Target, a fimbrial protein from Enterobacterales: MFRIGLIASACFAAVGVSNAASTGTIEFKGSITASTCSVAIDGKGADGNGIVNMPESSVSDFTTATTSGRTEFNLVLTGCTITAPDTQVGAFFESGANVDTTTGRLINTGTATGVSLQLLDSSANVINVGDAGQKNDGQFIIPDAGGGTLPYSVEYYKDADGTLAGGTVEGTVVYSLMYK

Starting design, a 94-residue minibinder: MSAPELLLKVLEAVMLALQMAGPDEREAVRELSKKVAYYYENPEEFTPEGREEVREEAERLLRESKNPSVRRKLEEFLEYLEAYEEEVAREENQ

Co-folded model of the target and the binder:
């Protein structure tokens, strides 16, 4: 018969260890950069704002597809002041009132129903808007000659819930530049 | 598209070409990108002579490039530059 009571068992399980861990260390990591770029979008000048006009899609386009109307847009970086020679720059698409945090898509504030807007990078990877993973897995470039171009796209996305019905589609997103 | 919008497209194309360029053509594409970036910030200085110089440089780089992605962006560059010139000419004629 084993000494199952192997006491072994019990007692040792970390008794003191668990209780001793009532204190700990929190590490705060971050950075402040002096790097900056101006941004121009969709021909609206260099104020960092823009409008992306998407083509009209039909409800019937979603019979066999979840997405439609994929439209490219670029963030054109100019006048970059970069403090270190290999600094990478990317866009962080921020969460907000018009972002669905469950899906990472932009909420349609227009009259159409059952549709949202999905953002993608230049490799057609879906961008999870508001998600901190963008800081590591997002699209980055190394500016050269004082700038560079960050290519993205946006598309209509048929929501899993709700009824798809025609109407207008409008979405907004706030972005900021990341330097790393 | 307006002239400022077309000039932004010209700049986009050469910046993308530079981002794709390998070591053998990178410096030459960089020099073109610098000129276009300057004219984007100073469009009133982008005279017909400057546009011809930029066109000739882009055409030379297109002929020399063996990189399909760079070649495609230089082709787009030239198309937008021509559209830009047409729009500038239209605006000057009222």
């Amino acid at each position: 018969m084993f000494r199952i009571g192997l006491i072994a068992s019990a007692c040792f399980a970390a008794v003191g260890v668990s209780n001793a861990a009532s204190t700990g260390t929190i590490e705060f990591k971050g950075s402040i950069t002096a790097s900056t770029c101006s941004v121009a979008i969709d021909g609206k000048g260099a104020d960092g704002n823009g409008i992306v006009n998407m083509p009209e899609s039909s409800v019937s386009d979603f019979t066999t597809a979840t997405t439609s109307g994929r439209t490219e847009f670029n963030l054109v970086l100019t006048g970059c002041t970069i403090t270190a020679p290999d600094t990478q720059v990317g866009a962080f698409f921020e969460s907000g009132a018009n972002v669905d945090t469950t899906t990472g898509r932009l909420i349609n504030t227009g009259t159409a129903t059952g549709v949202s807007l999905q953002l993608l990078d230049s490799s057609a990877n879906v961008i999870n808007v508001g998600d901190a993973g963008q800081k590591n897995d997002g699209q980055f470039i190394i500016p050269d000659a004082g700038g560079g171009t960050l290519p993205y796209s946006v598309e209509y996305y048929k929501d899993a819930d709700g009824t798809l019905a025609g109407g207008t589609v409008e979405g907004t997103v706030v972005y900021s530049l990341m330097y790393k | 598209m307006s002239a400022p919008e077309l000039l932004l497209k010209v700049l986009e194309a050469v910046m993308l070409a530079l981002q794709m360029a390998g070591p053998d053509e990178r410096e030459a594409v960089r020099e073109l990108s610098k000129k276009v970036a300057y004219y984007y910030e100073n469009p009133e200085e982008f005279t017909p002579e400057g546009r011809e110089e930029v066109r000739e440089e882009a055409e030379r780089l297109l002929r020399e490039s063996k990189n399909p992605s760079v070649r495609r962006k230089l082709e787009e560059f030239l198309e937008y530059l021509e559209a830009y010139e047409e729009e500038v000419a239209r605006e000057e004629n009222q």

The site combined target strands, carrying A40 to G43, N74, V76 to T78 and G148, T149 and P151, with neighbouring loops, notably D144 to G147. Most side chains there were small or polar, and D42 and D144 were acidic. Binder helix 1 lay across the strands and reached the loop, while helix 2 met target D144, A145 and T78. All structures and effects on binding described here were computed, not measured.

## Variant 1: E12->V

With E12->V in helix 1, predicted affinity rose. The glutamate had hydrogen-bonded to target N74 and touched V76, whereas valine rested against D42 and V76. Binder M15 also reached V76 and binder E41 gained a hydrogen bond to T78, although contacts with target G43 and I141 lapsed. A compact nonpolar group probably suited V76 and removed a negative charge near D42. This variant became the running best.

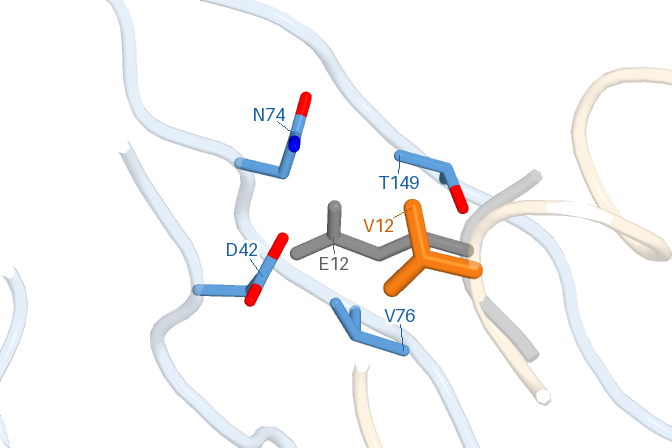
E12->V beside target D42, N74, V76 and T149, with the old side chain gray, the new one orange and target residues blue. Here and below, any dashes link polar atoms that lie close in one sampled model; a bond that most other predictions lack is treated as absent in the text.

## Variant 2: R30->Y

The helix 2 substitution R30->Y was predicted to be very harmful. Arginine had lain against target D144 and formed a salt bridge with it, which neutral tyrosine cannot do. The variant could not be placed reliably on the target, so that explanation remained an inference. R30 stayed.

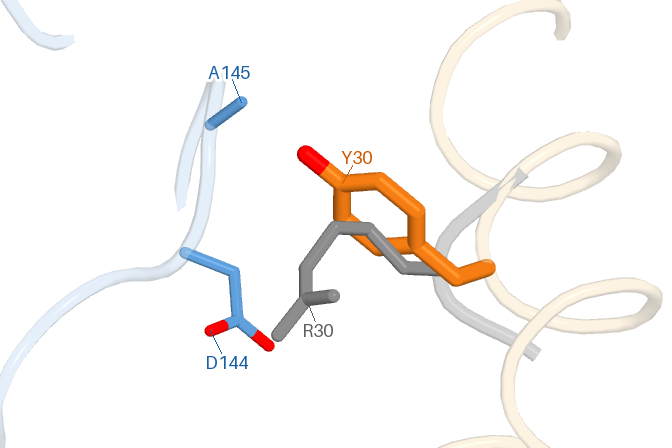
R30->Y with target D144 and A145.

## Variant 3: L16->F and K34->R

Together, L16->F and K34->R were predicted to make the design bind more tightly. In helix 1, leucine had touched only target T149, while the phenylalanine ring covered N74 and P151 as well. In helix 2, arginine merely grazed target A145, where lysine had made firmer contact. The broader coverage was a plausible cause, but the pair could not be separated. Both were carried forward.

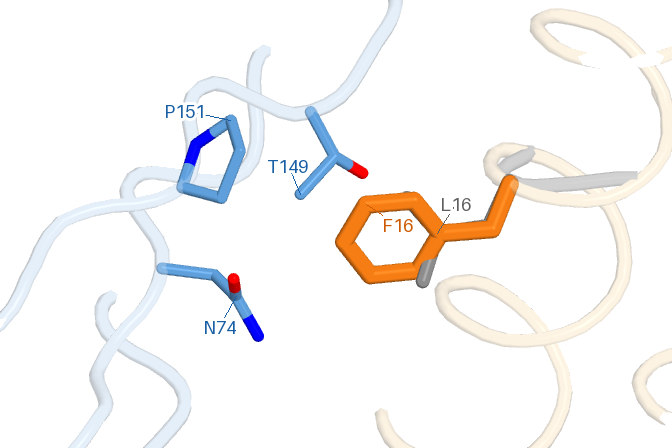
L16->F with target N74, T149 and P151.

## Variant 4: R30->K and E41->K

Predicted affinity fell when R30->K and E41->K were combined in helix 2. K30 preserved the salt bridge to target D144. K41 lost the glutamate's hydrogen bond to target T78 and only brushed G79. That lost bond was the more visible cost, though lysine may also have been a poorer partner for D144. Neither was kept.

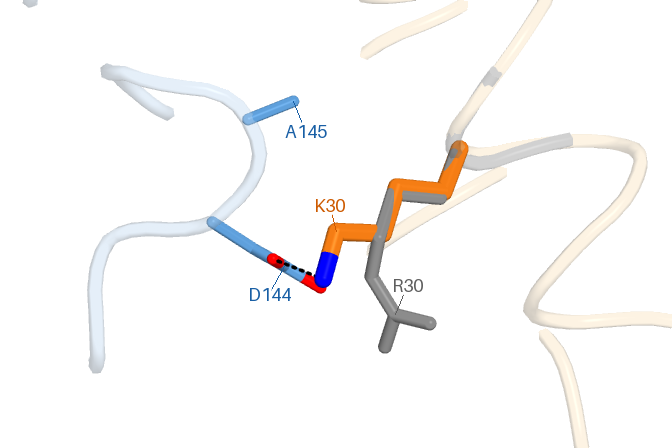
R30->K with target D144 and A145.

## Variant 5: F16->N

F16->N left predicted affinity about the same. Asparagine gave up the ring's coverage of target N74 and P151 and instead hydrogen-bonded to T149. A polar bond apparently could compensate for lost packing, so an aromatic ring was not essential here. The running best retained F16.

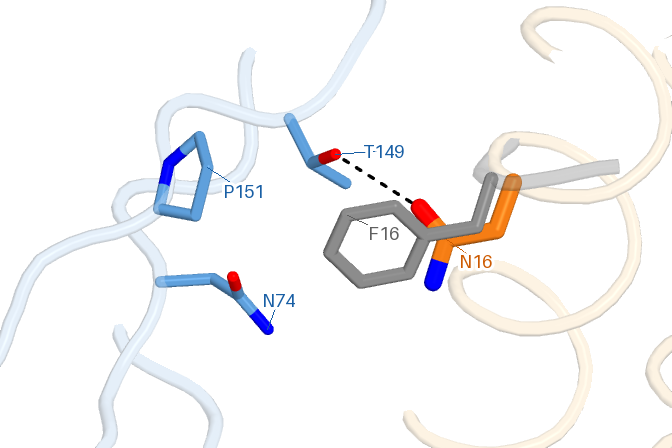
F16->N with target N74, T149 and P151.

## Variant 6: R30->M

The design carrying R30->M was predicted to bind far more weakly. Methionine, long but uncharged, made only glancing contact with target D144 and A145. Binder R26 took over the salt bridge to D144 and binder R34 settled against A145, yet this did not rescue the design. The charge seemed to be needed at position 30 specifically, and arginine remained.

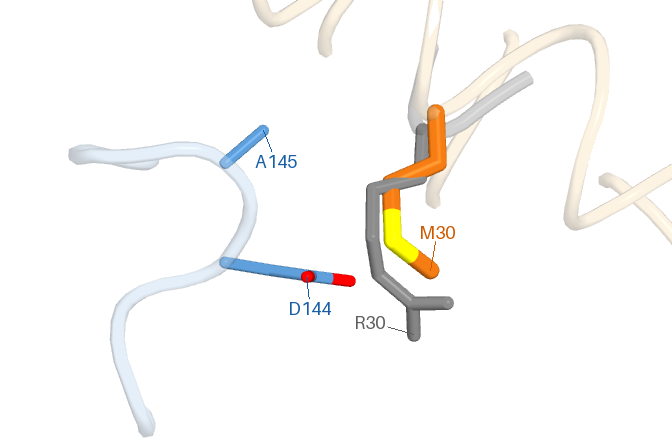
R30->M with target D144 and A145.

## Variant 7: E57->M

Predicted affinity was higher with E57->M, in helix 3. Neither side chain made persistent contact with the target, so the contacts did not explain the gain. An effect on the binder's own fold or net charge was possible. M57 joined the running best.

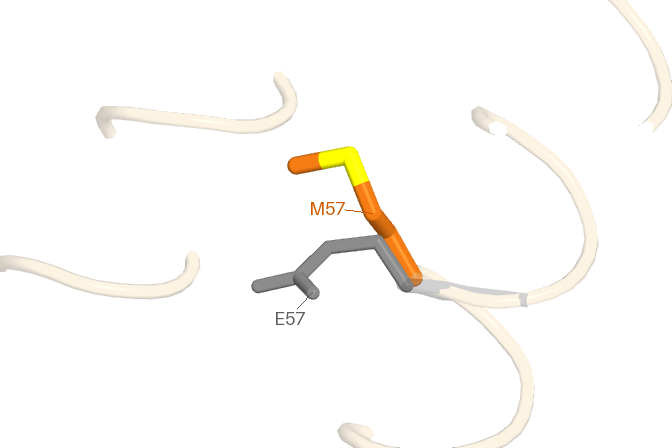
E57->M, with no target residue near enough to be drawn.

## Variant 8: E41->V

E41->V lowered predicted affinity. Glutamate had hydrogen-bonded to target T78, while the short, nonpolar valine held no lasting contact. Made alone, this substitution supported a role for a hydrogen-bond acceptor at position 41, and suggested that E41->K had contributed to the loss in variant 4. E41 was retained.

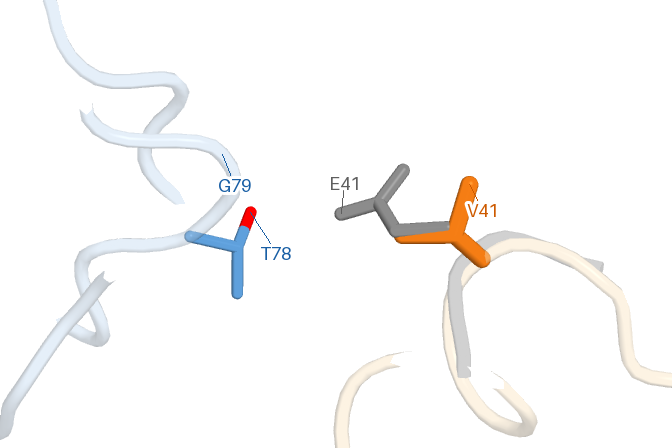
E41->V with target T78 and G79.

## Variant 9: L8->Y and F16->L

Predicted affinity dropped sharply with L8->Y and F16->L, both in helix 1. L8 had nestled against target A40, D42 and V76, and F16 against N74, T149 and P151. No dependable model of the new complex emerged. Since earlier designs had accommodated leucine at 16, crowding by the bulky Y8 was the likelier cause, though it was never tested alone. Both were discarded.

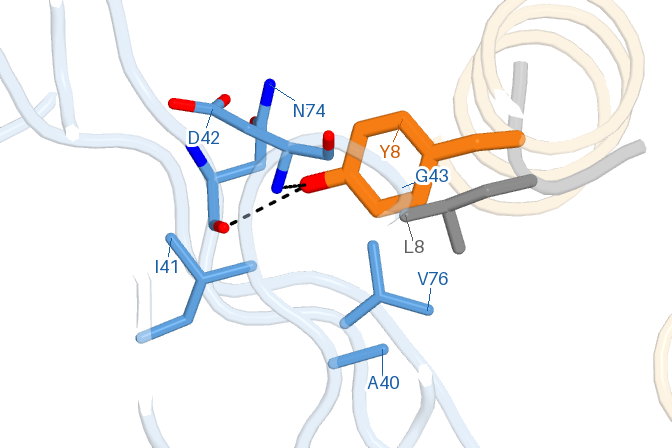
L8->Y with target A40, I41, D42, G43, N74 and V76.

## Variant 10: R34->L

R34->L was predicted to be harmful. Leucine sat more closely against target A145 than arginine had, so the contacts did not account for the result. Losing a positive charge near the loop bearing D144 may have mattered more than the added packing. The running best kept R34.

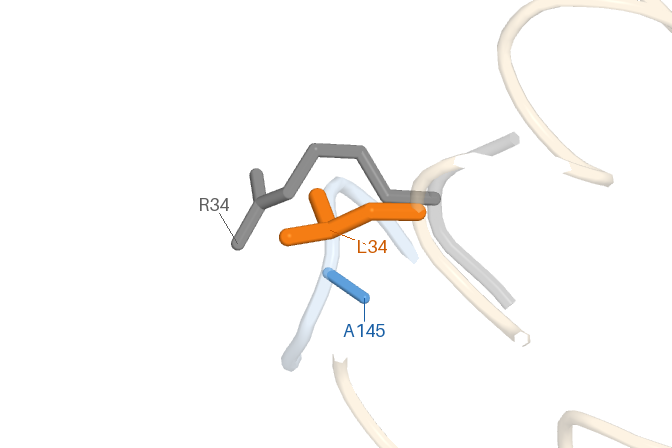
R34->L with target A145.

## Variant 11: F16->Y

With F16->Y, the design was predicted to bind more weakly. Tyrosine hydrogen-bonded to target N74 and still touched T149, but lost P151. Binder M15 gained contact with T149, and binder Q19 moved its hydrogen bond from that residue's backbone to its side chain. Because asparagine had been tolerated, polarity alone was an unlikely cause; the longer ring perhaps disturbed the local fit. F16 stayed.

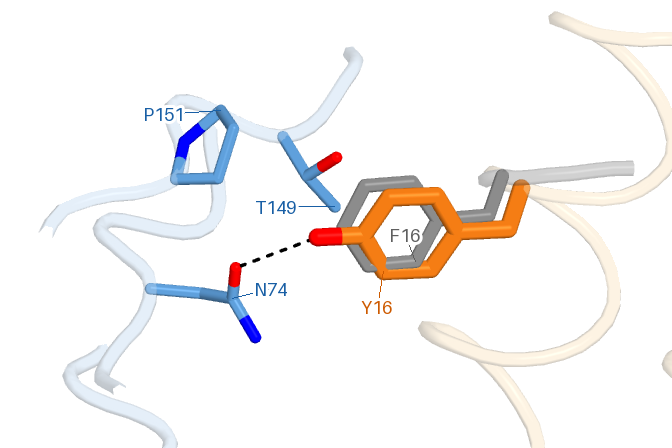
F16->Y with target N74, T149 and P151.

## Variant 12: V12->A

Predicted affinity was lower after V12->A. Alanine only skimmed target D42, V76 and T149. Binder Q19 regained I141, but the M15 contact with V76 and the E41 bond to T78, both of which had arrived with valine, disappeared. Removing the glutamate's charge was evidently not the whole benefit, and valine's bulk probably helped seat the helix. V12 was kept.

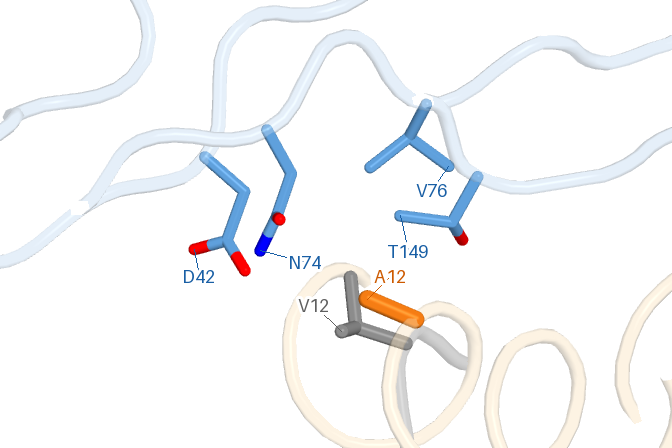
V12->A with target D42, N74, V76 and T149.

## Variant 13: M15->H and Y38->F

The pair M15->H and Y38->F raised predicted affinity. In helix 1, methionine had lain against target V76, G147 and G148. Histidine left V76, stayed on the glycines, and hydrogen-bonded to T149 and the backbone of G146 and G148. Glycines leave backbone accessible, which plausibly suited a polar ring. Position 38, in helix 2, had no stable target contact either way.

Elsewhere, binder Q19 reached I141, A37 met G146, L18 left D144, and E41 switched its bond from T78 to the G79 backbone. H15 offered the clearer explanation, but its effect was not isolated. Both substitutions were adopted.

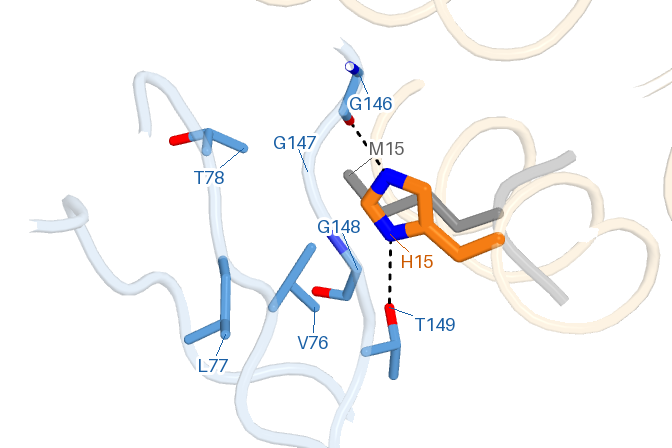
M15->H with target V76, L77, T78, G146, G147, G148 and T149.

## Variant 14: A37->Q

A37->Q, in helix 2, was predicted to be helpful. Alanine had simply touched target G146, whereas glutamine hydrogen-bonded to its backbone and leaned on T78. Binder H15 lost its own bond to G146 and R34 lost contact with A145, while L18 returned to D144. The longer amide probably helped by spanning loop and strand. Q37 entered the running best.

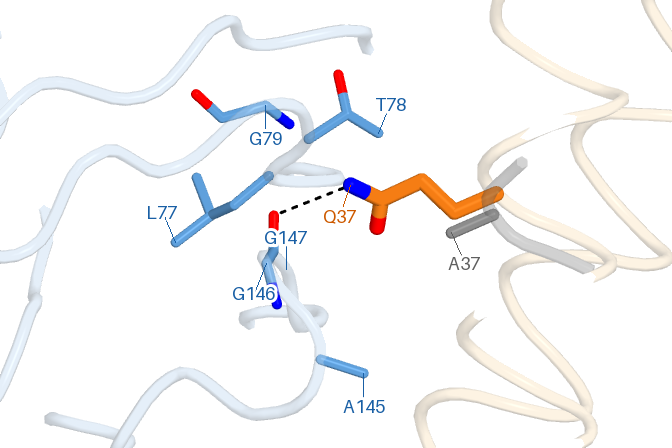
A37->Q with target L77, T78, G79, A145, G146 and G147.

## Variant 15: R30->Y

Repeated in this later background, R30->Y made predicted affinity fall. Tyrosine lay against target D144 and A145 but could not replace the salt bridge. The penalty was smaller than in variant 2, perhaps because the rest of the interface now held the binder in place. R30 was retained.

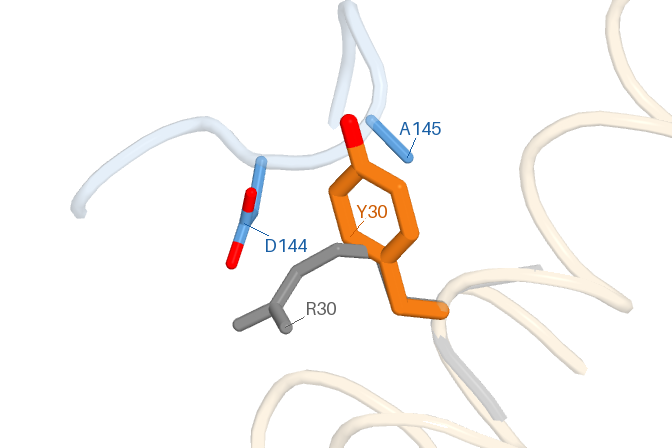
R30->Y with target D144 and A145.

## The final design and the site's preferences

The best design overall was variant 14: MSAPELLLKVLVAVHFALQMAGPDEREAVRELSRKVQFYYENPEEFTPEGREEVREMAERLLRESKNPSVRRKLEEFLEYLEAYEEEVAREENQ

It carried E12->V, M15->H, L16->F, K34->R, A37->Q, Y38->F and E57->M. It was predicted to bind far more tightly than the starting design, with a confidently modelled interface.

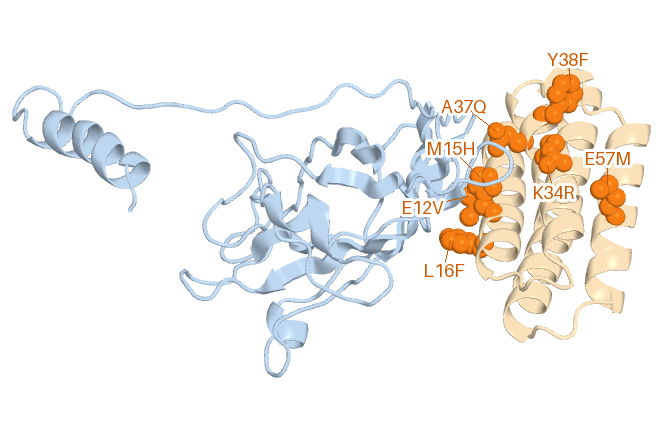
The final complex, with the target pale blue, the binder pale orange and side chains that differ from the start shown as orange spheres.

On the target strands, the predictions favored moderately sized nonpolar side chains around V76, namely binder L8 and V12. Position 16 accepted either phenylalanine over N74, T149 and P151 or asparagine bonded to T149. Near the glycine-rich loop and T78, they favored hydrogen-bonding side chains: H15 to G148 and T149, Q37 to G146, and E41 to T78 or G79. Target D144 called for a positive charge at position 30, with arginine the best supported. Binder Q19 on T149, Y40 on T78 and a salt bridge from K9 to D42 also contributed contacts but were never varied.

The predictions disfavored uncharged residues at 30, glutamate or alanine at 12, tyrosine at 16, leucine at 34, valine at 41 and, less certainly, lysine at 41 and a large ring at 8.